The starting design was a nanobody directed at the antitoxin HipB from Aurantimicrobium. All structures and binding outcomes described here were computed, not measured.

Target sequence: MSKDIVGYETQLAESIRAFRKSRGLSQADLAQKAGLDRKTINRIENGHYSPTMSNFFNISKALDVEPQDLLTPTVCTSS

Starting nanobody: DVQLVESGGGLVQPGGSLRLSCAASESILGINVLAWYRQGPGEQRELVAVISFRGGTGYADSVKGRFTISRDNAKNMVYLLMSNLRPEDTAVYYCNREDGEPWGQGTQVTVSS

Residues are numbered sequentially along each chain, not by an antibody scheme. The nanobody lay across the target helix running through Gln11 to Arg23 and the neighbouring stretch from Gln68 to Pro73. Its CDR1 hydrogen-bonded to Gln11 and Ser15, CDR2 covered Phe19, and CDR3 formed salt bridges with Glu14, Arg17 and Lys21. Each step mutated the baseline, the best design up to that point. Mutated residues always belong to the binder, and their contact partners to the target.

## Step 1: All three loops

When Asn32→Thr, Gly56→Ser and Arg97→Asp were introduced together, predicted binding fell sharply, and no reliable pose emerged. Asn32 had hydrogen-bonded to Gln11, Ser15 and the Asp69 backbone, while Gly56 only grazed the target. Arg97 had paired with Glu14, so aspartate plausibly turned attraction into repulsion, though no mutation was isolated.

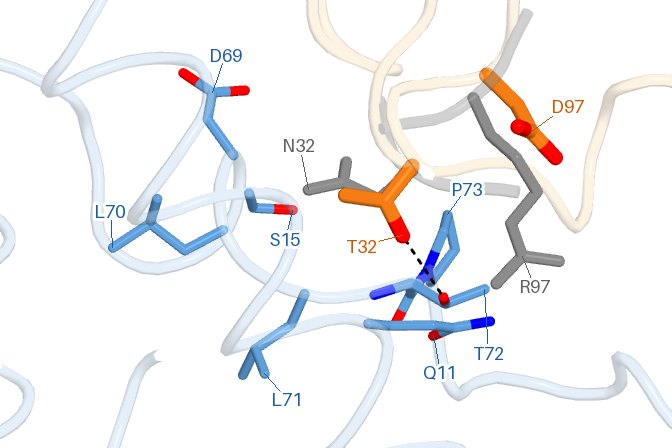
Asn32→Thr and Arg97→Asp, with old side chains gray, new ones orange, and target residues including Gln11, Ser15 and Asp69 blue. Only one of the repeated predictions is pictured each time, with dashes for its possible hydrogen bonds; the discussion ignores those that don't recur across predictions.

## Step 2: Two glycines

Gly30→Trp with Gly58→Asn gave a much poorer predicted binder, with no dependable placement. In CDR1, Gly30 had made a backbone hydrogen bond to Gln11; in CDR2, Gly58 had lain lightly against Phe19, Ser22 and Arg23. Either site may have lacked room for the added side chain.

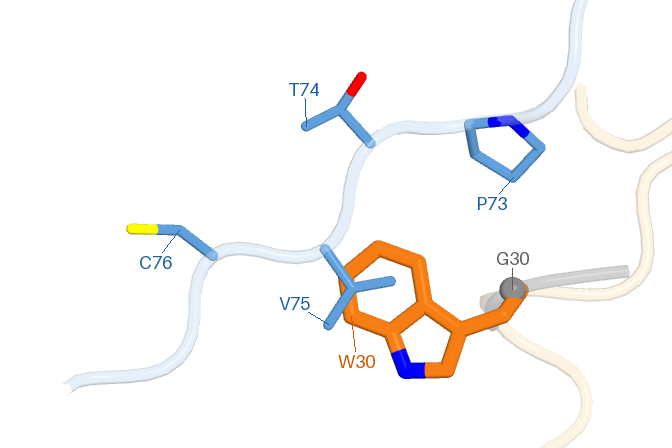
Gly30→Trp laid onto the earlier pose, with target Pro73 through Cys76.

## Step 3: Position 99 in CDR3

Asp99→Tyr was expected to strengthen binding, and the variant became the baseline. Aspartate had formed a salt bridge with Arg17. Tyrosine instead packed against Glu14 and Arg17 and hydrogen-bonded to the Glu45 backbone. Acidic neighbours on the target may have offset the value of the old charge pair.

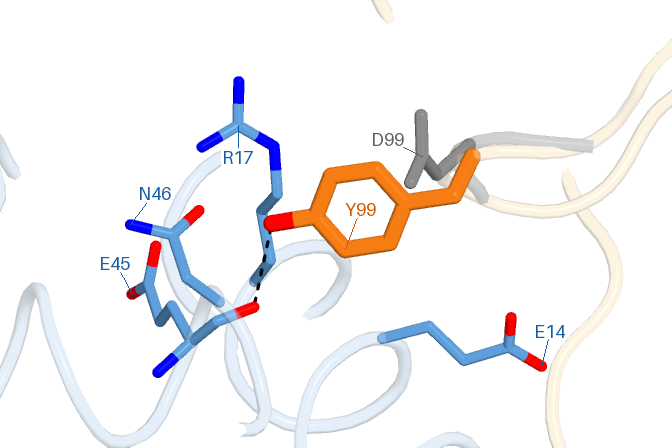
Asp99→Tyr with target Glu14, Arg17, Glu45 and Asn46.

## Step 4: Positions 27 and 52

With Ser27→Thr and Ser52→Gln in the baseline, modelled binding weakened greatly and the pose became uncertain. Ser27 in CDR1 had no lasting contact, whereas Ser52 in CDR2 had fitted against Phe19 and hydrogen-bonded to Asp69. Crowding by the longer glutamine was the likelier cause.

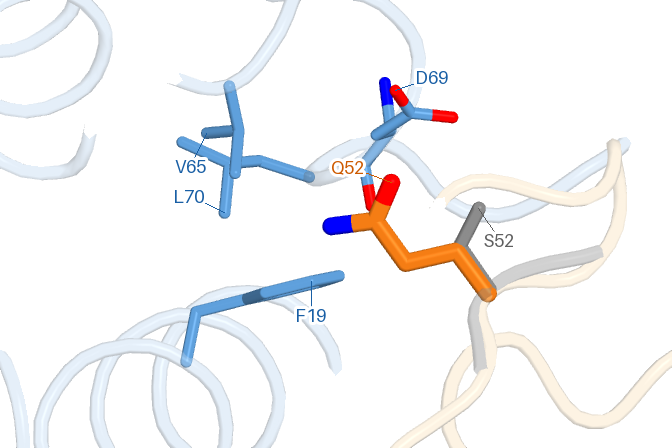
Ser52→Gln laid onto the earlier pose, with target Phe19, Val65, Asp69 and Leu70.

## Step 5: Along CDR2

Val50→Arg, Arg54→Lys and Tyr59→Phe together scored as a far weaker predicted binder, lacking a credible pose. Val50 had covered Ala18 and Phe19, Arg54 had rested on Gln68, and Tyr59 was peripheral. A long, charged arginine probably suited valine's nonpolar patch poorly.

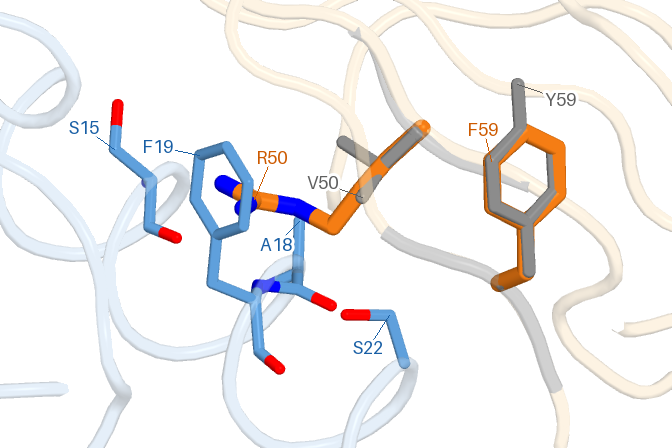
Val50→Arg and Tyr59→Phe laid onto the earlier pose, with target Ser15, Ala18, Phe19 and Ser22.

## Step 6: Positions 31 and 58

The prediction for Ile31→Phe with Gly58→Ala was much weaker binding. Position 31 in CDR1 only brushed Gln11 before and after, while Ala58 now packed against Phe19. These contacts did not explain the loss.

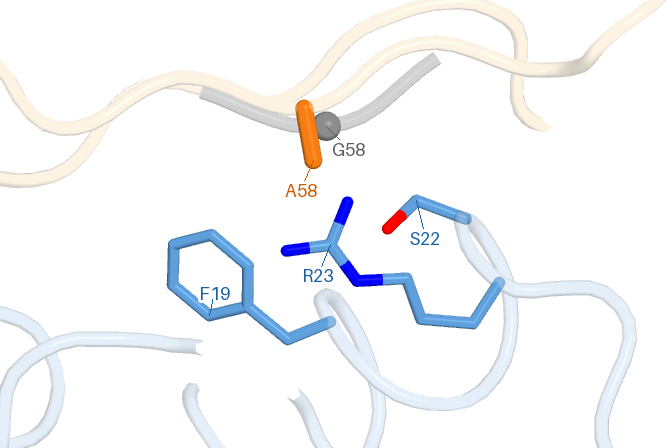
Gly58→Ala with target Phe19, Ser22 and Arg23.

## Step 7: Position 29 in CDR1

When Leu29→Phe was introduced, predicted binding was essentially unchanged, and the baseline was kept. Leucine had skimmed Pro73 and Val75, and phenylalanine skimmed only Pro73, so the ring apparently added little.

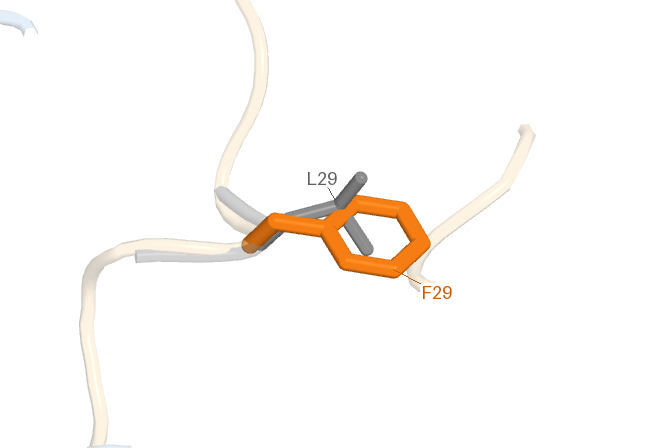
Leu29→Phe, with no target residue near enough to draw.

## Step 8: Positions 33, 52 and 59

Val33→Arg, Ser52→Asn and Tyr59→Leu made a far worse computed binder that could not be placed reliably. Val33 in CDR1 had packed against Ser15, and Ser52 against Phe19 and Asp69; Tyr59 hardly reached the target. Larger side chains at the two close-fitting sites may have obstructed docking.

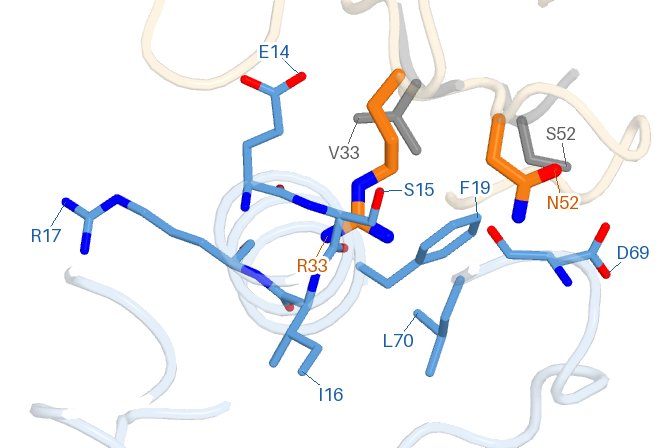
Val33→Arg and Ser52→Asn laid onto the earlier pose, with target residues including Ser15, Phe19 and Asp69.

## Step 9: Positions 53 and 56

Phe53→Val with Gly56→Lys was expected to improve binding, and both were carried forward. Valine kept the contact with Pro73. Gly56 had offered a backbone hydrogen bond to Asp69; lysine instead lay along Phe19, Val65 and Asp69, despite the nearby positive charge of Arg23. Val33 gained contact with Ala18 and Val50 with Ser22, while Ser52 lost Asp69. Broader packing may have outweighed the lost hydrogen bonds, though the two mutations were not separated.

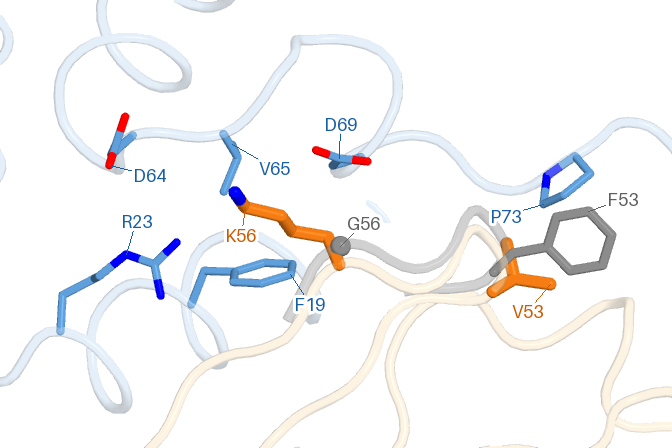
Gly56→Lys and Phe53→Val with target residues including Phe19, Arg23, Val65, Asp69 and Pro73.

## Step 10: Positions 52, 98 and 99

Introducing Ser52→Ala, Glu98→Ser and Tyr99→Asp left modelled binding about the same, and the baseline stood. Alanine preserved the packing on Phe19. Ser98 gave up glutamate's salt bridges to Arg17 and Lys21, but Asp99 took over both partners in place of tyrosine's contacts. The acidic role seemed to have moved one residue along CDR3.

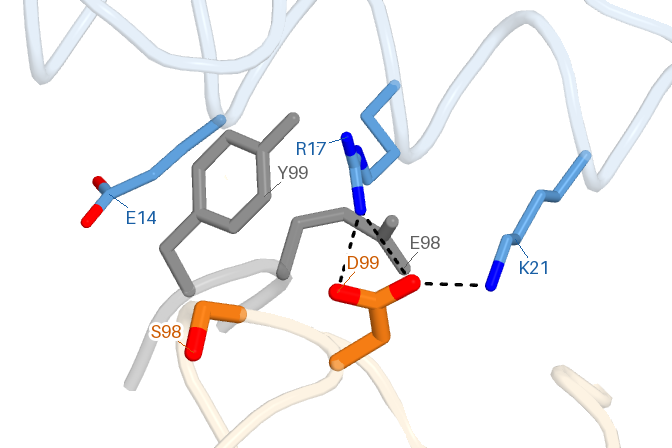
Tyr99→Asp and Glu98→Ser, the old binder laid onto the new pose, with target Glu14, Arg17 and Lys21.

## Step 11: Position 99 alone

Tyr99→Asp by itself gave a much weaker predicted binder. Tyrosine's packing and its hydrogen bonds to Asn46 and the Glu45 backbone gave way to a salt bridge with Arg17. Unlike in step 10, Glu98 remained, so the adjacent acids may have competed for the same basic patch.

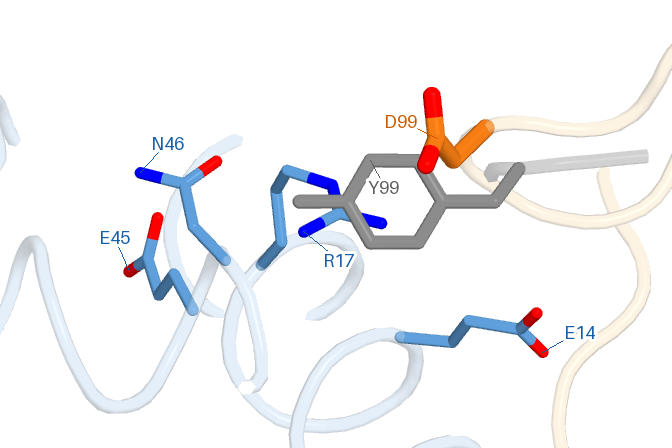
Tyr99→Asp with target Glu14, Arg17, Glu45 and Asn46.

## Step 12: Positions 31, 50 and 58

Ile31→Val, Val50→Ala and Gly58→Ala were together expected to weaken binding greatly. Position 31 stayed marginal, but Ala50 lost valine's packing on Ala18, Phe19 and Ser22, probably leaving a gap. Ala58 again met Phe19, as in step 6, and may have shared responsibility.

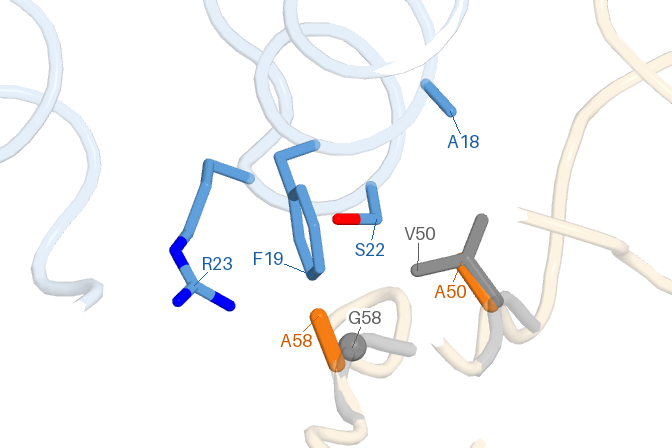
Val50→Ala and Gly58→Ala with target Ala18, Phe19, Ser22 and Arg23.

## Step 13: Position 59 in CDR2

When Tyr59→Leu was introduced, computed binding hardly moved, and the mutation was not kept. Both residues merely grazed Ser22, although Thr57 gained a backbone hydrogen bond to Arg23. This suggested that the loss in step 8 came from the other mutations.

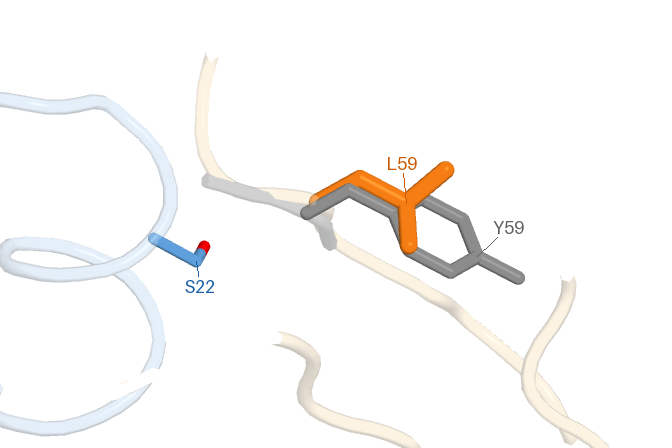
Tyr59→Leu with target Ser22.

## Step 14: Position 56 in CDR2

Lys56→Val produced a weaker predicted binder. Valine still touched Phe19 and Asp69 and removed the like-charge pairing with Arg23, but it no longer reached Val65. Lysine's length, and perhaps its charge near Asp69, seemed worth that repulsion.

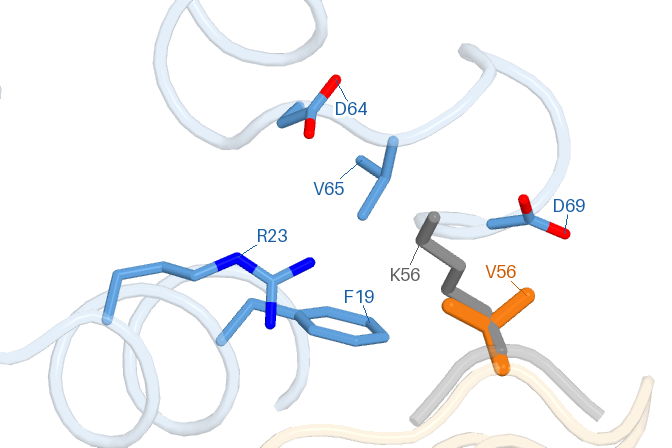
Lys56→Val with target Phe19, Arg23, Asp64, Val65 and Asp69.

## Step 15: Position 32 in CDR1

The expectation for Asn32→Leu was weaker binding. Leucine packed against Gln11 and Asp69 through Thr72, but the hydrogen bonds to Gln11, Ser15 and the Asp69 backbone vanished, and Ser52's regained bond to Asp69 did not compensate. The site apparently favored a polar amide over a hydrocarbon of similar size.

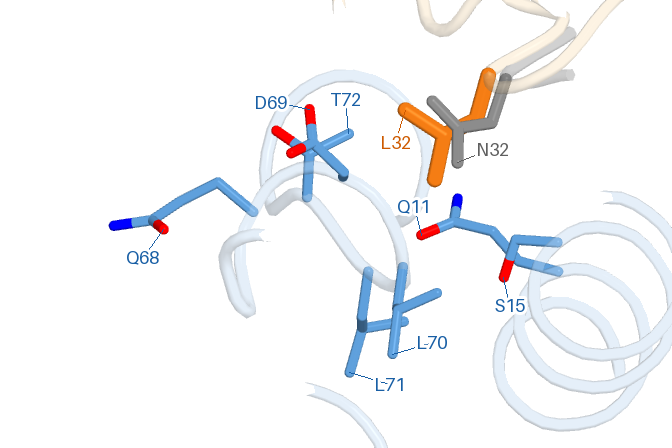
Asn32→Leu with target Gln11, Ser15 and Gln68 through Thr72.

## Step 16: Positions 52, 53 and 99

With Ser52→Thr, Val53→Thr and Tyr99→Arg introduced, predicted binding dropped steeply and no trustworthy pose remained. The original residues had packed against Phe19, Pro73 and the Glu14–Arg17 surface, respectively. Branching at 52, polarity at 53 or a positive charge near Arg17 could each have contributed.

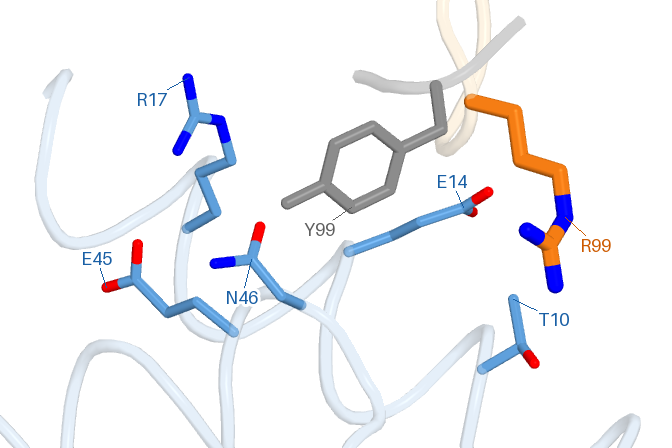
Tyr99→Arg laid onto the earlier pose, with target Thr10, Glu14, Arg17, Glu45 and Asn46.

## Step 17: Positions 29, 52 and 99

Leu29→Phe, Ser52→Ala and Tyr99→Gly yielded a better predicted binder, which became the baseline. Phe29 now packed against Pro73, which leucine had only skimmed, and Ala52 retained Phe19. Gly99 shed nearly all of tyrosine's contacts, so these were evidently dispensable here; avoiding a charge beside Glu98 may have mattered more. No single mutation could be credited, and Phe29 alone had been neutral in an earlier baseline.

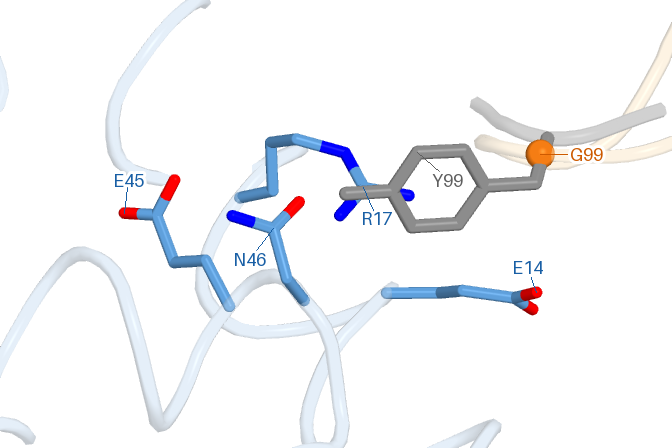
Tyr99→Gly with target Glu14, Arg17, Glu45 and Asn46.

## The resulting design and its target

The best design came from step 17. It differed from the start by Leu29→Phe, Ser52→Ala, Phe53→Val, Gly56→Lys and Asp99→Gly, and was predicted to bind far better, with a confidently modelled interface.

Final nanobody: DVQLVESGGGLVQPGGSLRLSCAASESIFGINVLAWYRQGPGEQRELVAVIAVRGKTGYADSVKGRFTISRDNAKNMVYLLMSNLRPEDTAVYYCNREGGEPWGQGTQVTVSS

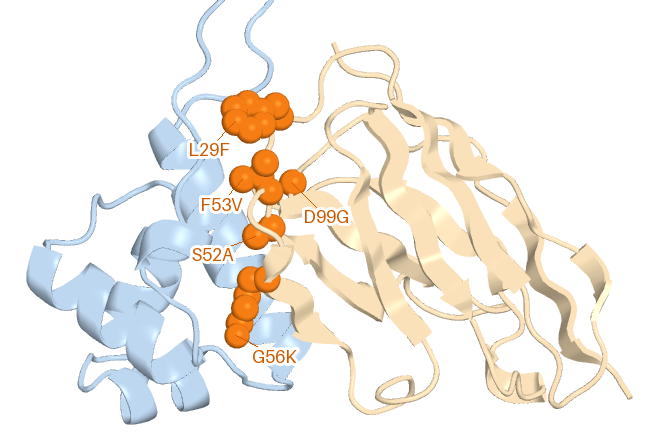
The final complex, with the target pale blue, the binder pale orange and side chains that differ from the start as orange spheres.

The predictions favored a close nonpolar fit around the target's Ala18 and Phe19, supplied by the binder's Val33, Val50 and a small residue at 52, with the long Lys56 reaching Val65. Binder Phe29 and Val53 covered Pro73. Asn32 provided the polar anchor, bonding to Gln11, Ser15 and the backbone of Asp69 and Leu70, while Arg54 held the backbone of Gln68 and Leu71. In CDR3, the favored arrangement was Arg97 facing the target's Glu14, a single acid facing Arg17 and Lys21, and an uncharged residue at 99 when Glu98 was present.

The predictions disfavored leucine at binder position 32, valine at 56, and adjacent acids at 98 and 99. On less certain evidence, drawn from combined mutations, they also argued against enlarging 52, putting arginine at 33 or 50, shrinking 50, reversing the charge at 97, and replacing the glycines at 30 and 58.